The starting design is a nanobody (VHH) of 116 residues, set against the helical surface of the PTS lactose/cellobiose transporter subunit IIA from Lacticaseibacillus. All structures are computed, and each change in binding is a prediction rather than a measurement.

Target sequence: MSEDEINKVSMQIILHAGDARNQISDALEKIGDQKFEAATNLLTAAQENIKKAHEAQTNTIQAAAQGTEIPYSVLFSHAQDTLMTIMSEMNIAKQLIRLFKRVDFKEE

Starting nanobody: EVQLVESGGGLVQAGGSLRLSCAASGSIVSINLVGWYRQAPGKQRVVVASILSSGTITYSNSVKGRFTISRDNAKNTVYLQMNSLKPEDTAVYYCWLQTRGSHNYWGQGTQVTVSS

Here is the predicted structure of the unmutated complex.
Amino acid sequence: MSEDEINKVSMQIILHAGDARNQISDALEKIGDQKFEAATNLLTAAQENIKKAHEAQTNTIQAAAQGTEIPYSVLFSHAQDTLMTIMSEMNIAKQLIRLFKRVDFKEE
Amino acid sequence: EVQLVESGGGLVQAGGSLRLSCAASGSIVSINLVGWYRQAPGKQRVVVASILSSGTITYSNSVKGRFTISRDNAKNTVYLQMNSLKPEDTAVYYCWLQTRGSHNYWGQGTQVTVSS
């Protein structure tokens, strides 16, 4: 795998992971507003971006396992860290929906 | 919170040059990456050039030697100088910024059309 190819893959991962992060952040705002359907729709859209980022990462790992030489890339390291962090945030956001649905908010 | 505005696109003949500018405004706290992506008709958005916070610059092989990315931190502006343009460079060019928190900010895009 060339340096150009690994950097392109890394930037595709970053693109999708970052868009997912924006959607998760928006979903958290909707949870705070008790707009749970809107929050769920945003997390569904975020999941599609995470899937695309994860597929790109998995394809690279599979190529390495098949003997393809993968050059060191600081961008690829950043892309993987970004993706893993955002996958964790997705799981937390899903749990916050469950938690906040059980909380009775006072209206004034 | 961060707004990005591109300018400098247009129609140009093959072999010509264009300079794209991207002005950032709003609550600019910490920047990990800035750069340019492009999207040709019917294709996915792909990276053209980027600058890491370290100052490291990366170019796609398709533009190396022809395009130069630069930034002016005092003006919060990123530039893309595009020389020796080819019809295959025809695309919508997007300015892009990633914050320390891994949030993406995109410009609206500027059309670049290179005629043969």
């Amino acid at each position: 795998m060339s340096e150009d190819e690994i950097n392109k893959v890394s930037m595709q991962i970053i693109l999708h992971a970052g868009d997912a992060r924006n959607q998760i952040s928006d979903a958290l705002e909707k949870i705070g507003d008790q707009k749970f359907e809107a929050a769920t729709n945003l997390l569904t859209a975020a999941q599609e971006n995470i899937k695309k980022a994860h597929e790109a990462q998995t394809n690279t790992i599979q190529a390495a396992a098949q003997g393809t030489e993968i050059p060191y890339s600081v961008l690829f390291s950043h892309a993987q860290d970004t993706l893993m962090t955002i996958m964790s945030e997705m799981n937390i956001a899903k749990q916050l929906i469950r938690l906040f649905k059980r909380v009775d908010f006072k209206e004034e | 919170e961060v707004q990005l505005v591109e300018s400098g696109g247009g129609l140009v003949q093959a072999g010509g040059s264009l300079r794209l500018s991207c002005a950032a405004s709003g609550s600019i706290v910490s920047i990990n990456l800035v750069g340019w992506y492009r999207q040709a008709p019917g294709k996915q958005r792909v990276v053209v050039a980027s600058i890491l916070s370290s100052g490291t610059i990366t170019y796609s092989n398709s533009v190396k030697g022809r395009f130069t990315i630069s930034r002016d931190n005092a003006k919060n502006t990123v530039y893309l100088q595009m020389n020796s343009l080819k019809p295959e460079d025809t695309a919508v060019y997007y300015c892009w910024l990633q914050t320390r928190g891994s949030h993406n900010y995109w410009g609206q895009g500027t059309q670049v059309t290179v005629s043969s």

Numbering runs sequentially along each chain, not by an antibody scheme. The binder's framework residues Tyr37, Arg45, Val47 and Trp106, with Trp96 of CDR3, cover a hydrophobic strip formed by target Met11, Ile14 and Leu15. CDR3 also hydrogen-bonds to target Asp19, Arg21, Asn22, Ser25 and His78. In CDR2, Leu52 and Thr58 rest on target Leu75, while framework Asn61 meets target Asp4. Each mutant is built on and compared with the running best, initially this design.

## Mutant 1: Leu33→Val

The Leu33→Val variant is predicted to be a weaker binder than the running best. Leu33, in CDR1, only grazes target Ile14, Leu75 and His78, and the mutant cannot be placed reliably. Shortening a side chain that hardly reaches the target probably leaves more space unfilled.

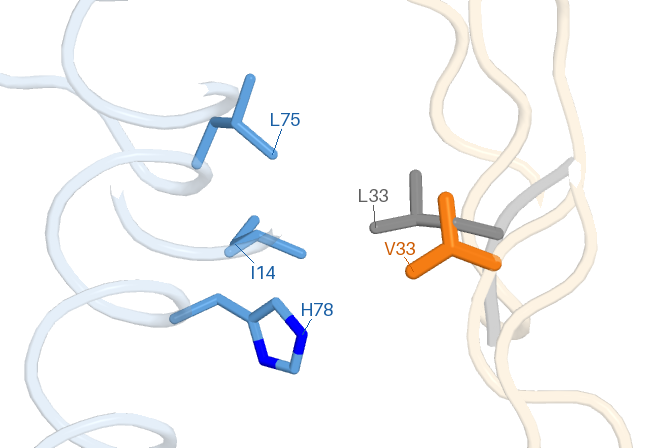
Leu33→Val near target Ile14, Leu75 and His78, with the old side chain gray, the new one orange and target residues blue. Throughout, dashed lines are the polar contacts of just the one model drawn; a bond that most other predictions lack is treated as absent in the text.

## Mutant 2: Asn104→Val

With Asn104→Val, predicted engagement with the target likely fades. Asn104, in CDR3, lies against target Gly18 and hydrogen-bonds to target Asp19 and the Leu15 backbone, while its own backbone bonds to target Asn22. The mutant's pose is uncertain, but valine has no side-chain donor or acceptor to replace the amide, a plausible reason for the decline.

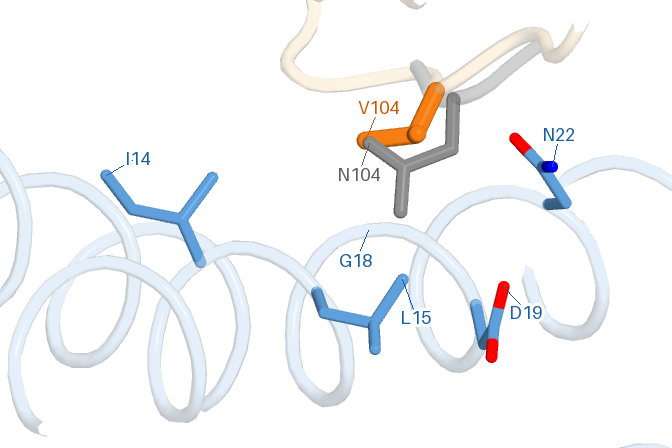
Asn104→Val beside target Ile14, Leu15, Gly18, Asp19 and Asn22.

## Mutant 3: Ser50→Thr/Asn104→Ile

The Ser50→Thr/Asn104→Ile variant may well bind less tightly than the running best, according to the prediction. Ser50, in CDR2, just brushes target Met11, and no dependable pose emerges for the mutant. Isoleucine, like valine, removes the amide at 104, although its effect cannot be separated from that of Thr50.

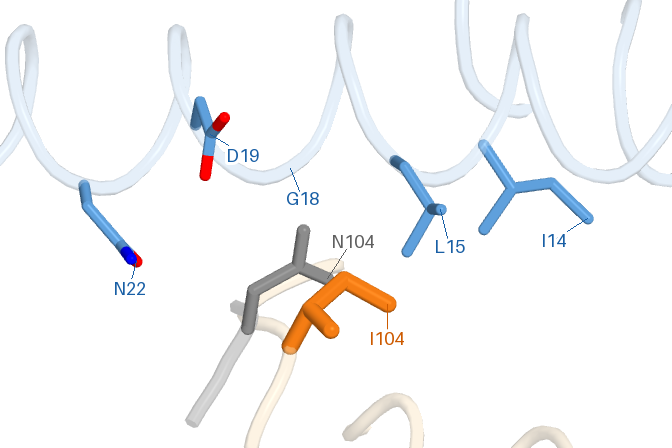
Asn104→Ile beside target Ile14, Leu15, Gly18, Asp19 and Asn22.

## Mutant 4: Ser50→Phe

The Ser50→Phe variant is predicted to be a far stronger binder and becomes the running best. Where serine scarcely reached target Met11, the phenyl ring packs against both Met11 and Leu75. Binder Ser102 also gains contact with target Arg21, while binder Leu52 and Thr58 lose their packing. Burying a large nonpolar ring against hydrophobic side chains appears to outweigh those losses.

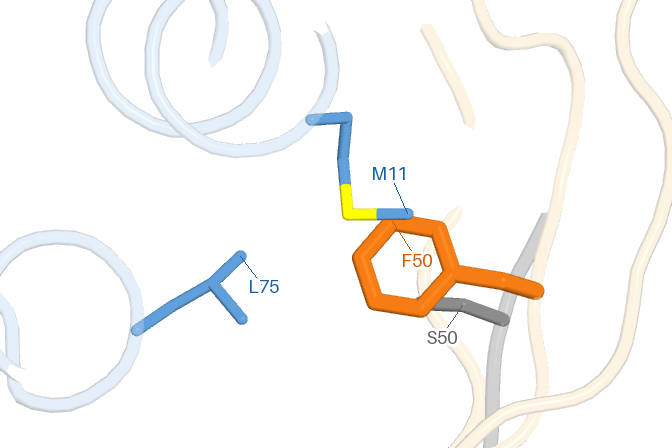
Ser50→Phe with target Met11 and Leu75.

## Mutant 5: Tyr59→Phe/Asn104→Val

With Tyr59→Phe/Asn104→Val, modelled engagement likely fades sharply. Tyr59, in CDR2, has only a glancing contact with target Asp4, and the mutant's placement is unresolved. Val104 was already unfavorable alone and is the likelier cause, though removing the tyrosine hydroxyl may contribute.

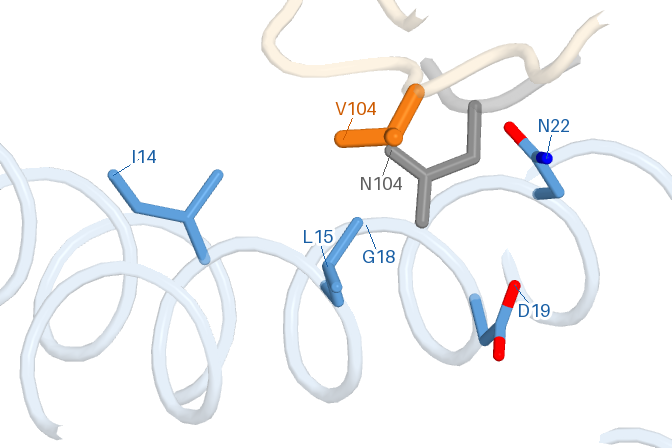
Asn104→Val with target Ile14, Leu15, Gly18, Asp19 and Asn22.

## Mutant 6: Gly101→Glu/Ser102→Gln

The Gly101→Glu/Ser102→Gln variant is expected to bind about as tightly as the running best, which is retained. In CDR3, position 101 goes from a backbone hydrogen bond with target Arg21 to a faint contact, and position 102 moves from Arg21 to target Thr82. Binder His103 exchanges its hydrogen bond to target Ser25 for one to Asn22. The loop seems to trade contacts without net benefit.

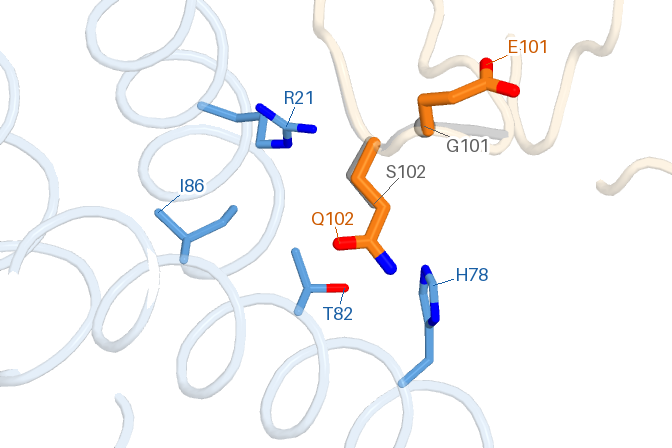
Gly101→Glu/Ser102→Gln with target Arg21, His78, Thr82 and Ile86.

## Mutant 7: Leu33→Phe/Ser102→Gly

The Leu33→Phe/Ser102→Gly variant is a stronger binder in the prediction, and both mutations are carried forward. Leu33 only skimmed target Ile14, whereas Phe33 packs against target Met11, Ile14, Leu75 and His78. Gly102 gives up serine's packing on target Arg21. Binder Gln98 gains a hydrogen bond to the target Ile14 backbone, while binder Asn32 loses one to target His78 and Tyr37 stops packing on target Met11. The ring plausibly fills a hydrophobic recess, but this pair alone cannot assign the credit.

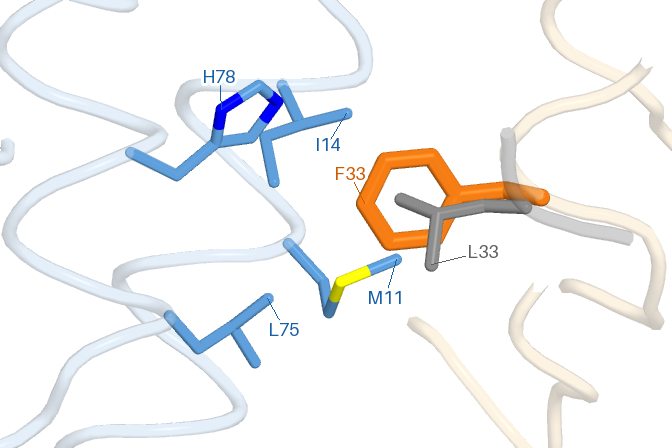
Leu33→Phe among target Met11, Ile14, Leu75 and His78.

## Mutant 8: Gln98→Trp/His103→Gln

With Gln98→Trp/His103→Gln, predicted engagement likely falls steeply. In the running best, Gln98 bonds to the target Ile14 backbone and His103 lies on target Arg21 and Asn22. The mutant yields no trustworthy pose. Tryptophan may be too bulky at 98, or the ring at 103 may be missed.

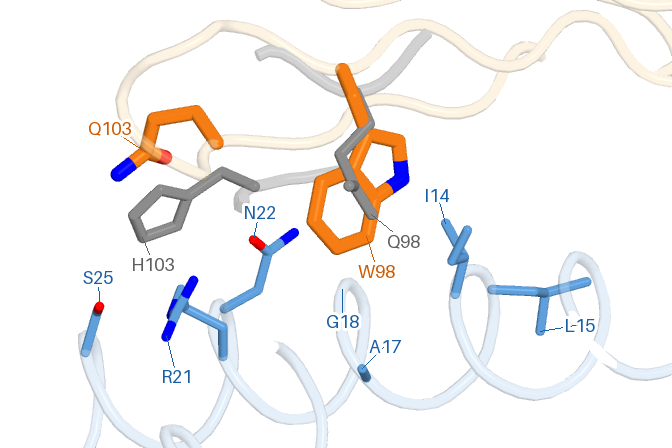
Gln98→Trp/His103→Gln laid onto the earlier design's pose, near target Ile14, Leu15, Gly18, Arg21, Asn22 and Ser25.

## Mutant 9: Phe50→Ser/Gln98→Asn

The Phe50→Ser/Gln98→Asn variant may well bind far less tightly, as modelled. Both side chains shrink: Ser50 hardly reaches target Met11, which the ring had covered, and Asn98 falls short of glutamine's hydrogen bond to the target Ile14 backbone. Undoing the large gain from Phe50 probably explains much of the drop.

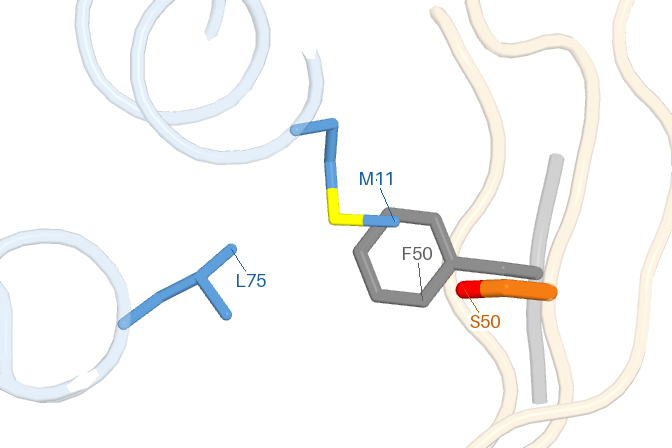
Phe50→Ser with target Met11 and Leu75.

## Mutant 10: Tyr59→His

The Tyr59→His variant is no different from the running best in predicted binding and is not adopted. Both rings merely brush target Asp4, so the exchange probably has little interface to act on.

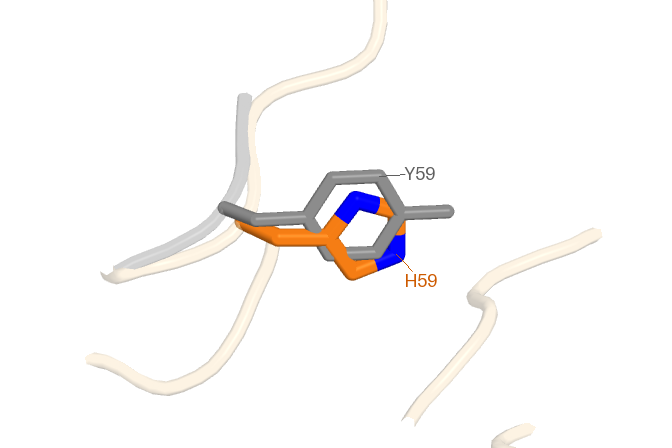
Tyr59→His, with no target residue close enough to be drawn.

## Mutant 11: Gly101→Glu

With Gly101→Glu, computed engagement likely remains steady, and glycine stays. The hydrogen bond to target Arg21 comes from the binder's backbone and survives the mutation. Despite the complementary charges, the new carboxylate forms no salt bridge with that arginine.

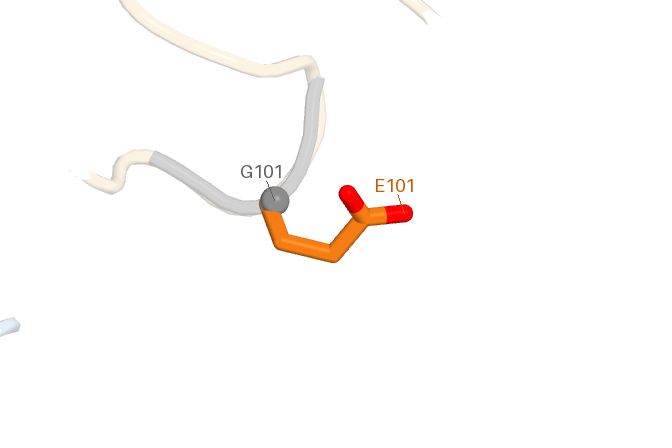
Gly101→Glu, with no target residue near enough to appear.

## Mutant 12: Phe50→Leu/Tyr59→Phe

The Phe50→Leu/Tyr59→Phe variant is expected to bind much less tightly than the running best. Its pose is too uncertain to assign contacts. Because position 59 is peripheral and accepts histidine, suspicion falls on Leu50, which is hydrophobic but may not cover target Met11 as a broad ring does.

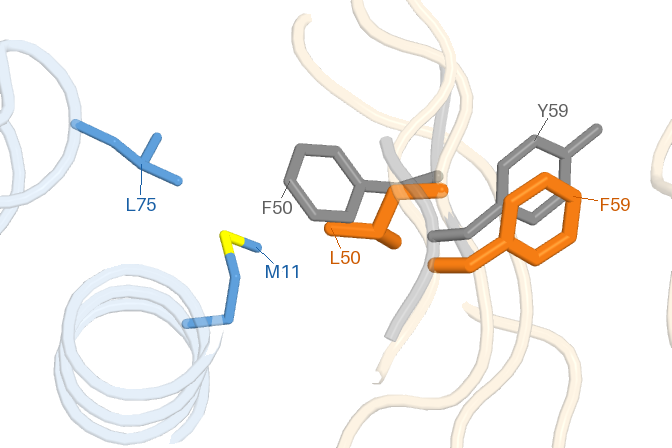
Phe50→Leu/Tyr59→Phe with target Met11 and Leu75.

## Mutant 13: Phe50→Tyr/Gln98→Phe

The Phe50→Tyr/Gln98→Phe variant is predicted to be a weaker binder. Tyr50 keeps the packing on target Met11 and adds a hydrogen bond to target Asn7. Phe98 packs on target Ile14 instead of bonding to its backbone. Either a partly buried hydroxyl at 50 or the loss of a polar group at 98 could be responsible.

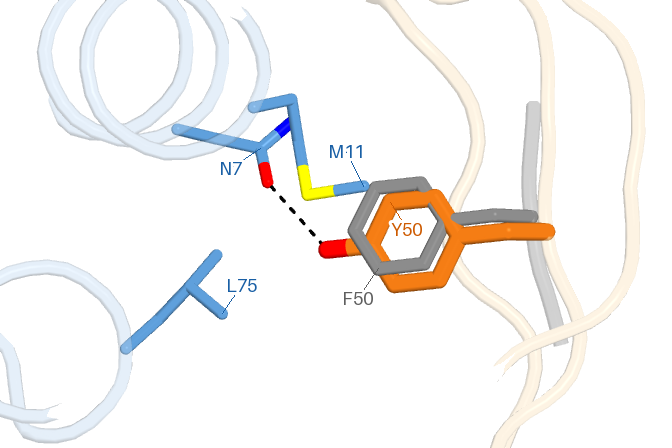
Phe50→Tyr with target Asn7, Met11 and Leu75.

## Mutant 14: Gln98→Lys

With Gln98→Lys, predicted engagement likely fades markedly. Lysine lies against target Ile14 but does not reproduce glutamine's hydrogen bond to its backbone, and it brings a charge next to a hydrophobic patch. Together with the asparagine, phenylalanine and tryptophan mutants, this suggests that the site suits a neutral, polar side chain of glutamine's length.

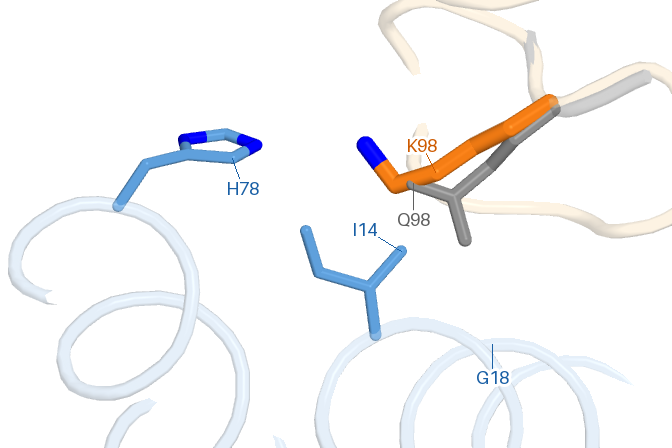
Gln98→Lys near target Ile14, Gly18 and His78.

## Mutant 15: Phe33→Leu/Asn104→Arg

The Phe33→Leu/Asn104→Arg variant may well bind far less tightly, by the prediction. It removes both the ring that packs around target Ile14 and the amide that bonds to target Leu15 and Asp19, and it cannot be positioned with confidence. Arginine could in principle pair with Asp19, but may be too long for the close approach over target Gly18.

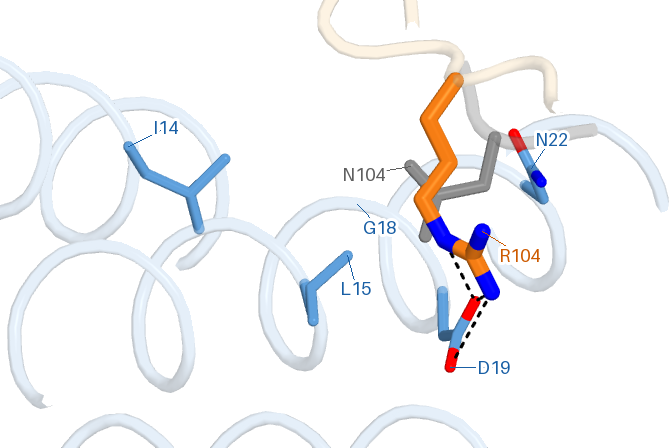
Asn104→Arg beside target Ile14, Leu15, Gly18, Asp19 and Asn22.

## Mutant 16: Phe50→Leu/His103→Pro

The Phe50→Leu/His103→Pro variant is computed to be a much weaker binder. The aromatic rings resting on target Met11 and on target Arg21 and Asn22 are both replaced, and no reliable pose results. Proline may also distort CDR3 next to Asn104, but the two mutations are not resolved separately.

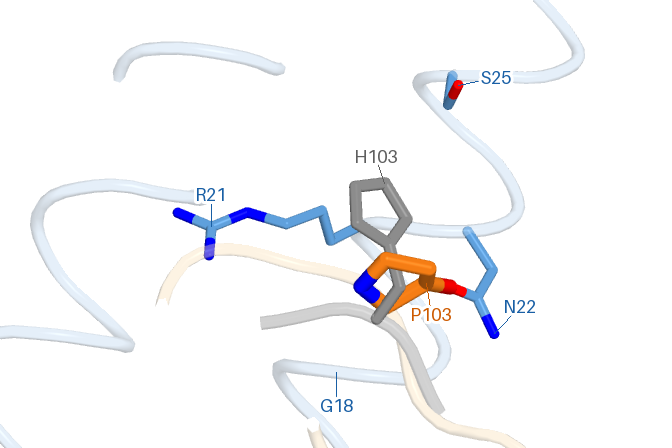
His103→Pro near target Gly18, Arg21, Asn22 and Ser25.

## Mutant 17: Phe33→Leu

With Phe33→Leu alone, modelled engagement likely fades. Leucine still packs on target Ile14 but loses Met11, Leu75 and His78. Binder Tyr37 regains target Met11, while Gln98 loses its hydrogen bond. Since Gly102 is still present, this reversion shows that the phenylalanine itself contributes, probably by bridging hydrophobic side chains that leucine cannot span.

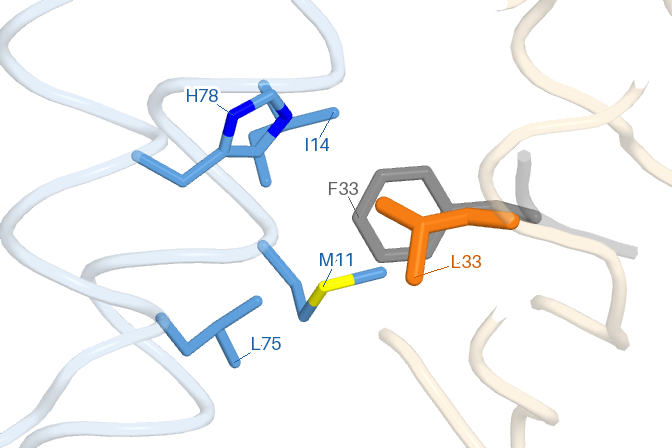
Phe33→Leu among target Met11, Ile14, Leu75 and His78.

## Mutant 18: Tyr59→Pro/Asn104→Gln

The Tyr59→Pro/Asn104→Gln variant is expected to bind far less tightly. Gln104 keeps all of asparagine's contacts, Pro59 packs on target Lys8, and binder Lys64 gains a salt bridge to target Asp4. However, binder Asn61 loses its hold on Asp4, and Gln98 its bond to target Ile14. These exchanges do not readily explain so large a drop; proline may strain the backbone, or the longer amide may fit poorly.

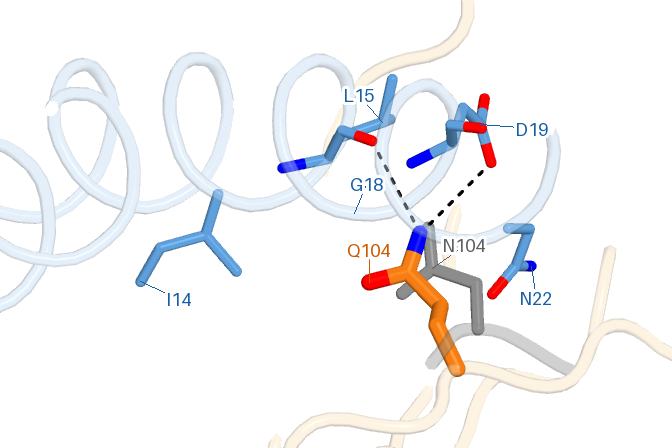
Asn104→Gln beside target Ile14, Leu15, Gly18, Asp19 and Asn22.

## Mutant 19: Leu52→Asp/His103→Phe

The Leu52→Asp/His103→Phe variant is predicted to be a stronger binder and becomes the running best. Neither leucine nor aspartate at 52 makes steady contact with the target. Phe103 keeps histidine's packing on target Arg21 and Asn22 and extends it to Ser25. The gain comes even though binder Phe33 loses target Met11 and Gln98 loses its hydrogen bond. A flat ring lying along the arginine side chain is a plausible cause, but neither mutation is tested alone.

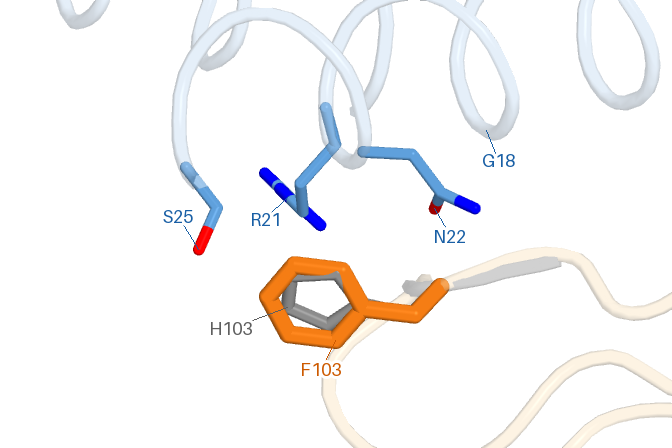
His103→Phe near target Gly18, Arg21, Asn22 and Ser25.

## The final design

The best design overall is mutant 19, which carries Leu33→Phe/Ser50→Phe/Leu52→Asp/Ser102→Gly/His103→Phe. It is predicted to bind far more strongly than the starting design, and its interface is modelled with confidence.

Final nanobody: EVQLVESGGGLVQAGGSLRLSCAASGSIVSINFVGWYRQAPGKQRVVVAFIDSSGTITYSNSVKGRFTISRDNAKNTVYLQMNSLKPEDTAVYYCWLQTRGGFNYWGQGTQVTVSS

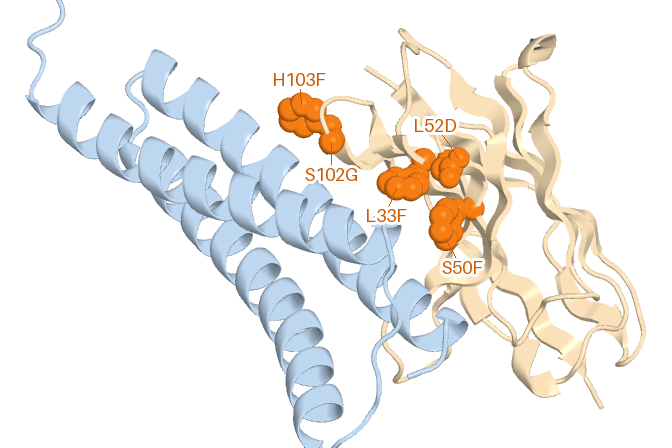
The final complex, with the target pale blue, the binder pale orange and the side chains that differ from the start as orange spheres.

The predictions favor aromatic packing on the target's hydrophobic patch. Binder Phe50 covers target Met11, and Phe33 spans target Ile14, Leu75 and His78; smaller side chains fare worse at both positions. Around them, the unchanged binder residues Tyr37, Arg45, Val47, Trp96 and Trp106 enclose target Met11, Ile14 and Leu15, and Asn61 holds target Asp4.

Farther along the helix, the predictions favor the compact amide of binder Asn104, over target Gly18 and bonded to Asp19, and a ring at 103 against target Arg21, Asn22 and Ser25. Glutamine remains the preferred residue at binder position 98, although its hydrogen bond is absent from the final model. Binder positions 59 and 101 accept histidine and glutamate, respectively, without benefit, and the separate contributions of Asp52 and Gly102 are unknown.

The predictions argue against shrinking the binder's rings at 33 and 50, placing lysine at 98, or replacing the amide at 104 with a branched hydrophobic side chain. On less direct evidence, from paired mutations only, they also disfavor large rings at 98, longer side chains at 104, and proline at 59 or 103.